The target is the bacterial CRISPR-associated endonuclease Cas1.

Target sequence: MEKSIYIFSDGELRRKGNTLYFEGPAGRKYVPVENVRELLIFGEVTINKKLLDFCSQQEILLHFFNPDYALEN

Starting nanobody, numbered sequentially along the chain: QVQLVESGGGSVQPGESLRLSCQASGRLSSFIVIAWYRQAPGKQRELVARIFSNGGTNYGDSAWGRFTISRDNTRNTVYLQMTSLNVEDTAVYYCNGVRPNSRNGGLGEEYWGRGTQVTVSS

Backbone model:
């Protein structure tokens, strides 16, 4: 296992070619996928089948968490 | 400038127990996730355990139900209780913290400690 990517804000995760990007309130951010084992998603994030198929092909695990896992105190 | 400092490493015999501590210089509650990773010589760094801000946990395969992660906010510390240690648990153990950063496009900002050595030998 190499790297875990954490997504805390609301937005959309999309495939573009052989990479991913996240569109959130602060704009678009590339998510480098080399050596990525998993994405941990805490915000309300929209995904489509094309993204799911890509993650399956690349063996990237997707974990979805309830918002209470990311509460700041 | 938040720092994570590991302690509690040392040399033990197979079958013994050891508790690692990770203390934050800032507020521990600013981290959504605190995790322990380990790296044995010649191997890649691997997840051992994770604790989330709501108290939820998950564990890497290497833990085999022998390790427990816990959080004590009053001591500003996350613990890794390791039991039934064997020689394959010999590694440098790293504390990792992740928190939101608005300047990182909604992605988490990671912090790493310097690591603490755990050695299990007869």

All structures and effects on binding described here come from a predictive model, not from laboratory measurement.

The modeled complex suggests that I32W/V98F/G106N/L107V greatly loosens binding relative to the starting nanobody, our first running best. The original residues lie along the target's Tyr6 to Phe8 strand, with Ile32 and Val98 both against Phe8. Two large aromatics may overcrowd that spot, but the mutant cannot be placed reliably, and no single mutation can be blamed.

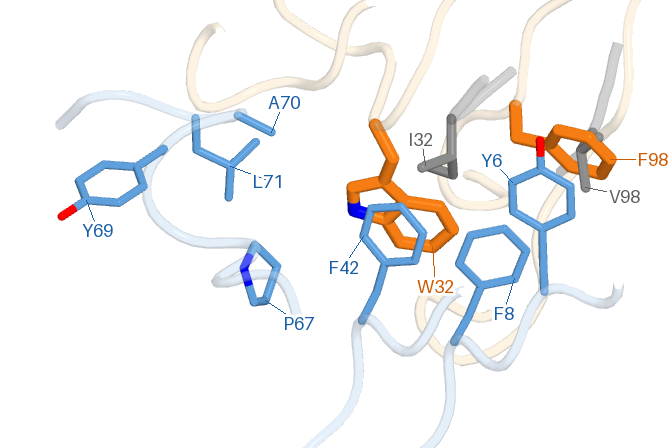
I32W and V98F near target Tyr6, Phe8 and Ala70, with old side chains gray, new ones orange and target residues blue. Here and below, any dashes link polar atoms that lie close in one sampled model; the discussion ignores those that don't recur across predictions.

V33I/R50I/F52P/S53P is predicted to reduce affinity sharply, leaving no dependable binding geometry. In CDR2, Arg50 hydrogen-bonds to the target's Ser4 and Tyr6 and forms a salt bridge with Glu38, while Phe52 rests against Leu40, Phe42, Phe65 and Tyr69. Isoleucine cannot make those polar contacts, and consecutive prolines could distort the backbone where Ser53 meets target Tyr69.

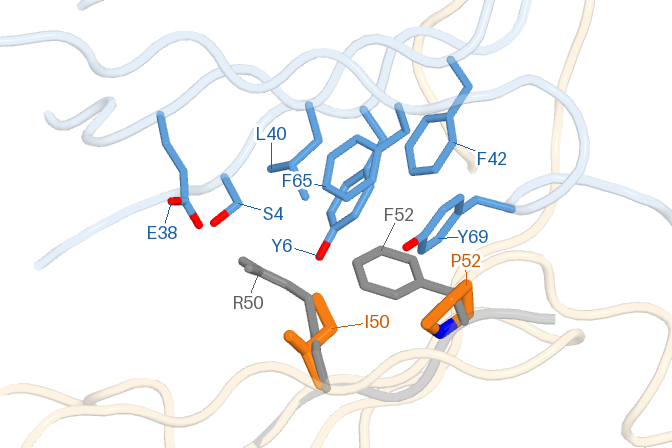
R50I and F52P, laid onto the earlier design's pose, near target Glu38, Leu40, Phe42 and Phe65.

S29R/R50K/G105D weakens predicted binding, and its placement is uncertain. Lysine keeps the charge of Arg50 but lacks the branched guanidinium that can bridge several partners. That is only one possibility, since the mutant also replaces Ser29, beside target Asn73, and puts a charge at Gly105, which only grazes the target.

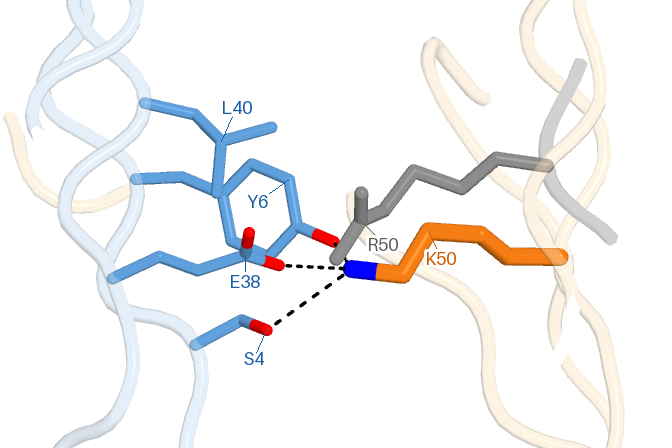
R50K with target Ser4, Tyr6, Glu38 and Leu40.

For S29R alone, the model returns essentially unaltered binding, and the mutation is not kept. Like serine, arginine lies against the target's terminal Asn73 and hydrogen-bonds to its backbone; binder Ile32 also picks up target Glu72. This points to R50K or G105D as the likelier cause of the previous loss.

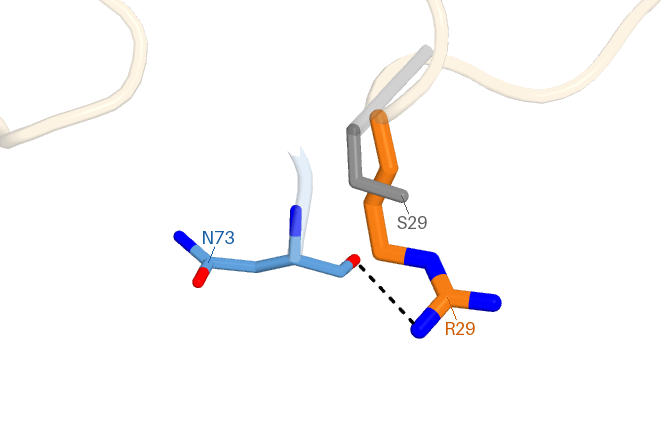
S29R beside target Asn73.

When N104Y is introduced into the running best, predicted binding stays about the same, so it too is set aside. Asn104 in CDR3 hydrogen-bonds to target Lys29, whereas tyrosine merely brushes it. That bond seems to be worth little, as is common for exposed polar contacts competing with water.

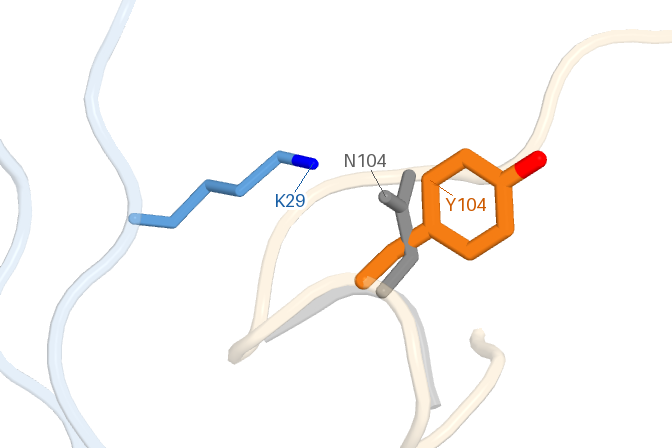
N104Y beside target Lys29.

The model suggests that F52Q/N54Y/L107N loosens binding severely, with no trustworthy complex to inspect. Phe52 loses the ring that fills its hydrophobic patch, and Leu107, which lies against target Ile7 and Lys29, also becomes an amide. Burying polar groups there is plausibly costly, though a bulky tyrosine beside target Asp68 and Tyr69 could contribute.

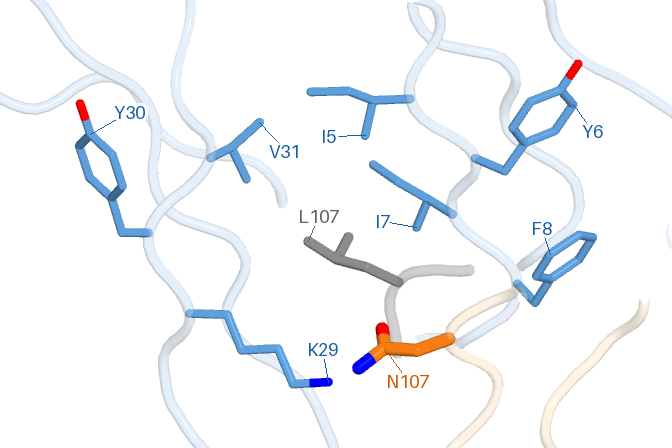
L107N near target Ile7, Lys29 and Val31.

S29R/R50I/G108L is predicted to lower affinity substantially, and the model cannot settle on a placement. Since S29R is neutral alone, suspicion falls on losing Arg50's polar network or on adding bulk at Gly108, whose backbone pairs with that of target Tyr6.

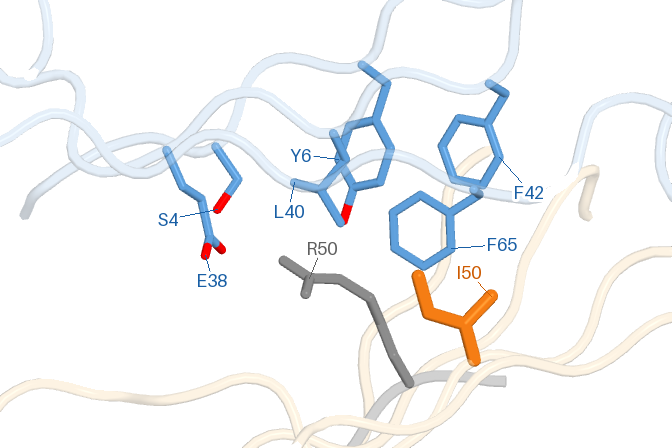
R50I near target Ser4, Tyr6, Glu38 and Leu40.

G56S/G105N/L107N weakens binding in the prediction, again without a reliable structure. The two glycines make only glancing contact, although their flexibility may matter to the loops. L107N once more removes a nonpolar partner from target Ile7, a reasonable suspect but not an isolated one.

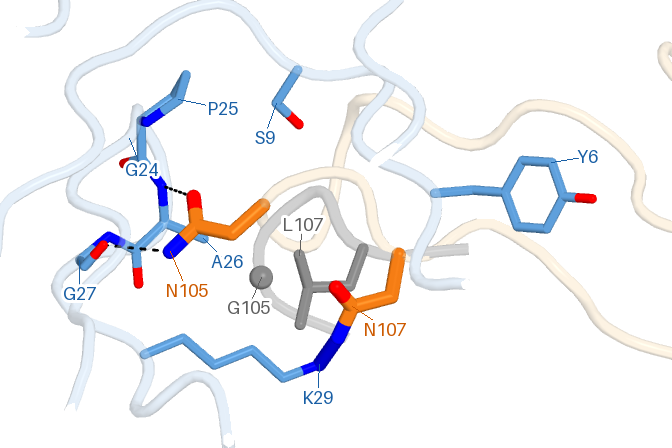
G105N and L107N near target Ser9, Ala26 and Lys29.

The computed result for G108E is impaired binding. Glutamate lies against target Tyr6 and still hydrogen-bonds to its backbone, but the pairing of main chain with main chain is gone. Binder Leu107 also comes off Ile7, Arg50 off Leu40 and Ser29 loses its packing against Asn73. I infer that a side chain here pushes CDR3 off the target's strand.

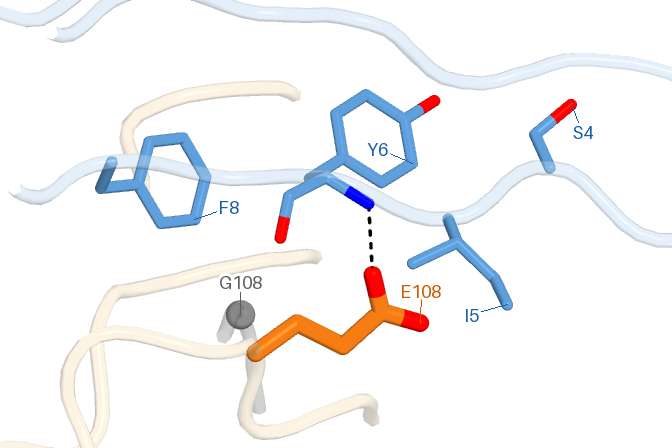
G108E near target Ser4, Ile5, Tyr6 and Phe8.

With S29T/S30G/N104M/G106Y in the running best, predicted binding is weakened and the placement becomes doubtful. Positions 29 and 104 have each tolerated a substitution, and Ser30 only skims target Glu72. Gly106 pairs its backbone with target Phe8, so a tyrosine there may be hard to accommodate.

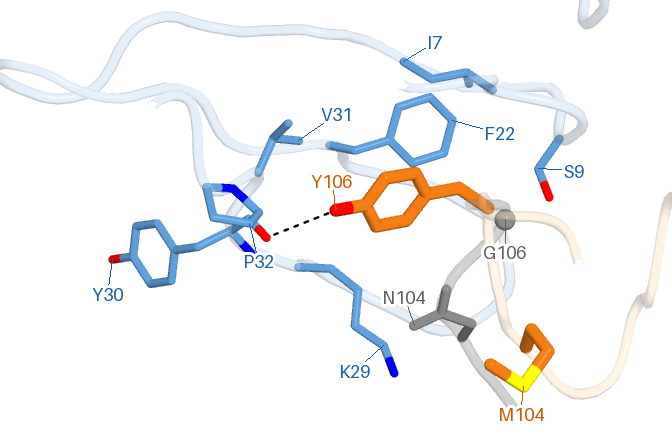
G106Y and N104M near target Ile7, Phe22 and Lys29.

Modeling suggests that R50K/F52L/N54P loosens binding, with no dependable view of the new contacts. Lysine and leucine preserve charge and hydrophobicity but not the flat shapes of Arg50 and Phe52, and proline constrains the turn beside target Asp68 and Tyr69. General chemical similarity may not be enough in CDR2.

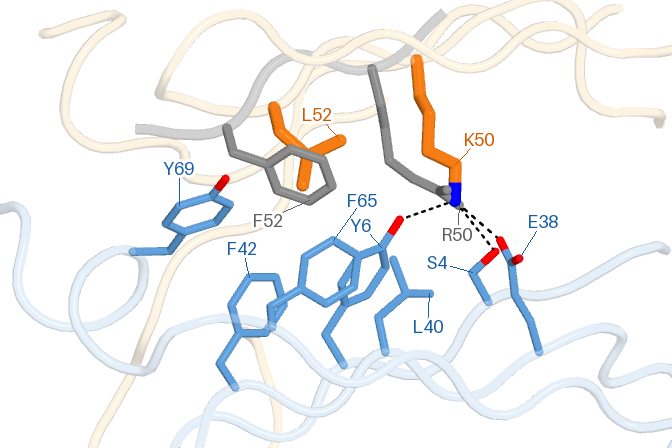
R50K and F52L near target Glu38, Leu40, Phe42 and Phe65.

P100R is predicted to enhance affinity and becomes the running best. Proline in this CDR3 position simply rests on target Phe8. Arginine keeps that contact, hydrogen-bonds to the backbones of Phe8 and Ala70, and forms a salt bridge with Glu72, which binder Ile32 now touches too. Its long stem and charged tip apparently suit a site with an aromatic ring close to polar acceptors.

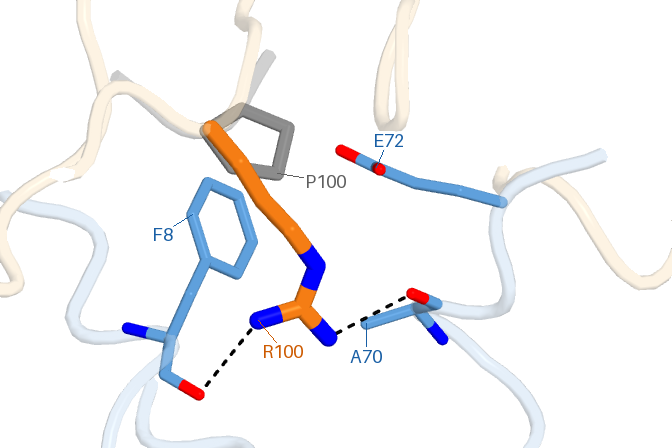
P100R with target Phe8, Ala70 and Glu72.

S53A/N101S/N104L strengthens predicted binding further and is carried forward. Ala53 retains the main-chain bond to target Tyr69 and trades serine's other hydrogen bonds for nonpolar contact with Ala70 and Leu71. Residue 101 makes no consistent contact either way, and Leu104 gives up the bond to Lys29. Better packing at 53 could explain the gain, but it is not tested alone, and Phe52 loses target Leu40, Ile32 loses Glu72 and Arg100 loses its bond to Ala70.

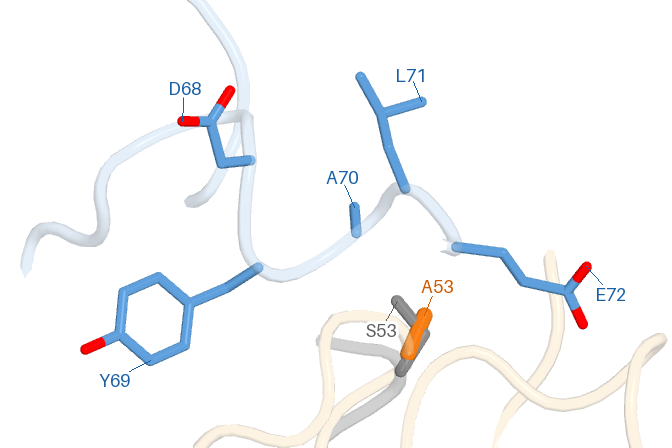
S53A near target Tyr69, Ala70 and Leu71.

For F31L/I34M/G56K/R99S the model reports improved binding, making this the running best. Lys56 lies against target Tyr69, which glycine hardly reached, as a long aliphatic stem can on an aromatic ring. Residues 31 and 34 have no stable target contacts, and 99 still only grazes Phe8. Arg100 regains its bond to target Ala70 and the backbone of binder Arg103 bonds to Lys29, so loop adjustment may share the credit.

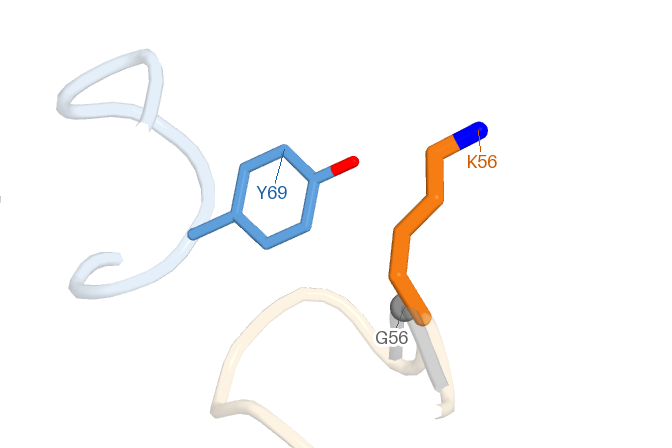
G56K beside target Tyr69.

When F52I/S99Q/G106V is introduced, predicted binding is greatly weakened. Val106 keeps the backbone bond to target Phe8 and adds contact with Phe22 and Lys29, while Gln99 remains peripheral. Ile52, however, holds Phe42 and Phe65 but loses Tyr69; Ala53 loses its bond to Tyr69 and its contact with Ala70, and Asn54 leaves Asp68. The likeliest reading is that CDR2 slips without the aromatic ring, outweighing the added CDR3 contacts.

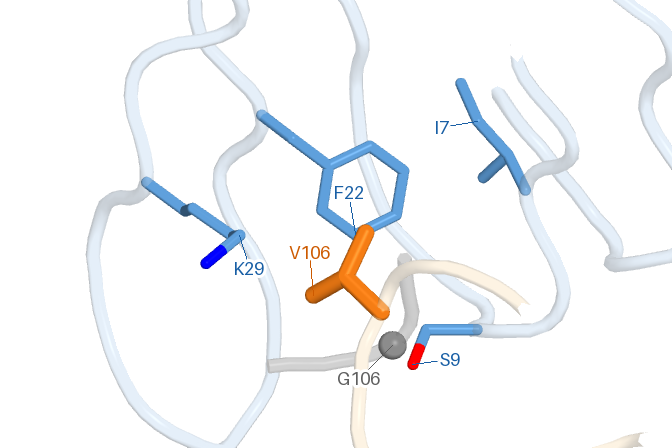
G106V near target Ile7, Ser9, Phe22 and Lys29.

R50Q/K56A/V98T/L107A is predicted to reduce affinity markedly, and no convincing complex emerges. It removes the charge facing target Glu38, shortens the side chains against Tyr69 and against Ile7 and Phe22, and puts a hydroxyl beside Tyr6 and Phe8. Any of these could contribute.

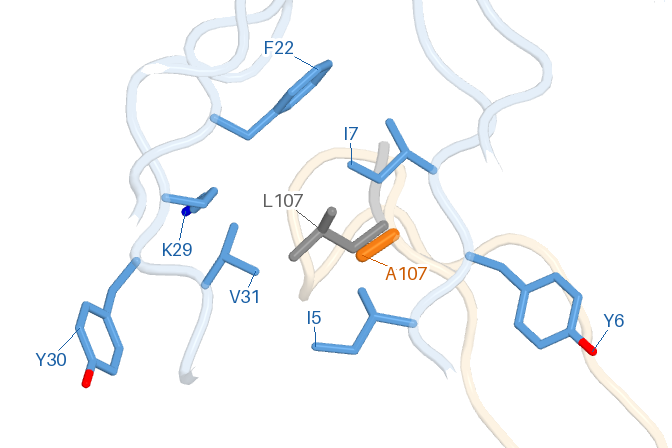
L107A near target Ile7, Phe22 and Val31.

The best design overall therefore combines P100R, S53A/N101S/N104L and F31L/I34M/G56K/R99S. Its predicted binding is far better than the starting nanobody's, although the model is only moderately sure of the interface.

Final sequence: QVQLVESGGGSVQPGESLRLSCQASGRLSSLIVMAWYRQAPGKQRELVARIFANGKTNYGDSAWGRFTISRDNTRNTVYLQMTSLNVEDTAVYYCNGVSRSSRLGGLGEEYWGRGTQVTVSS

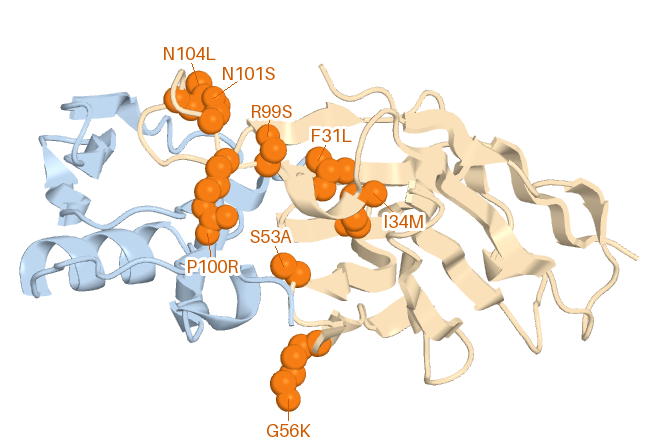
The whole final complex, with the target pale blue, the binder pale orange and side chains that differ from the start as orange spheres.

The predictions favor a binder that holds both the target's Tyr6 to Phe8 strand and the surface around Tyr69. Along the strand, they favor glycines at binder positions 106 and 108 for backbone pairing, aliphatic side chains at 32, 33 and 98 against Tyr6 and Phe8, and leucine at 107 against Ile7 and Phe22. Arginine at 100 is the one gain shown by a single mutation. In the final model it contacts target Phe8 and the Ala70 backbone, while its salt bridge to Glu72 is no longer evident.

In CDR2, they favor arginine at 50 for the target's Ser4, Tyr6 and Glu38, and phenylalanine at 52 for Phe42, Phe65 and Tyr69. A small residue at 53, asparagine at 54 and a long side chain at 56 complete the hold around Tyr69, while binder positions 29 and 104 appear permissive. The changes to avoid are replacing Arg50 or Phe52, placing proline in CDR2, shrinking Leu107 or making it polar, and adding bulk at 106 or 108. Only the warning at 108 rests on an isolated mutation; the others are inferred from mutants with several changes.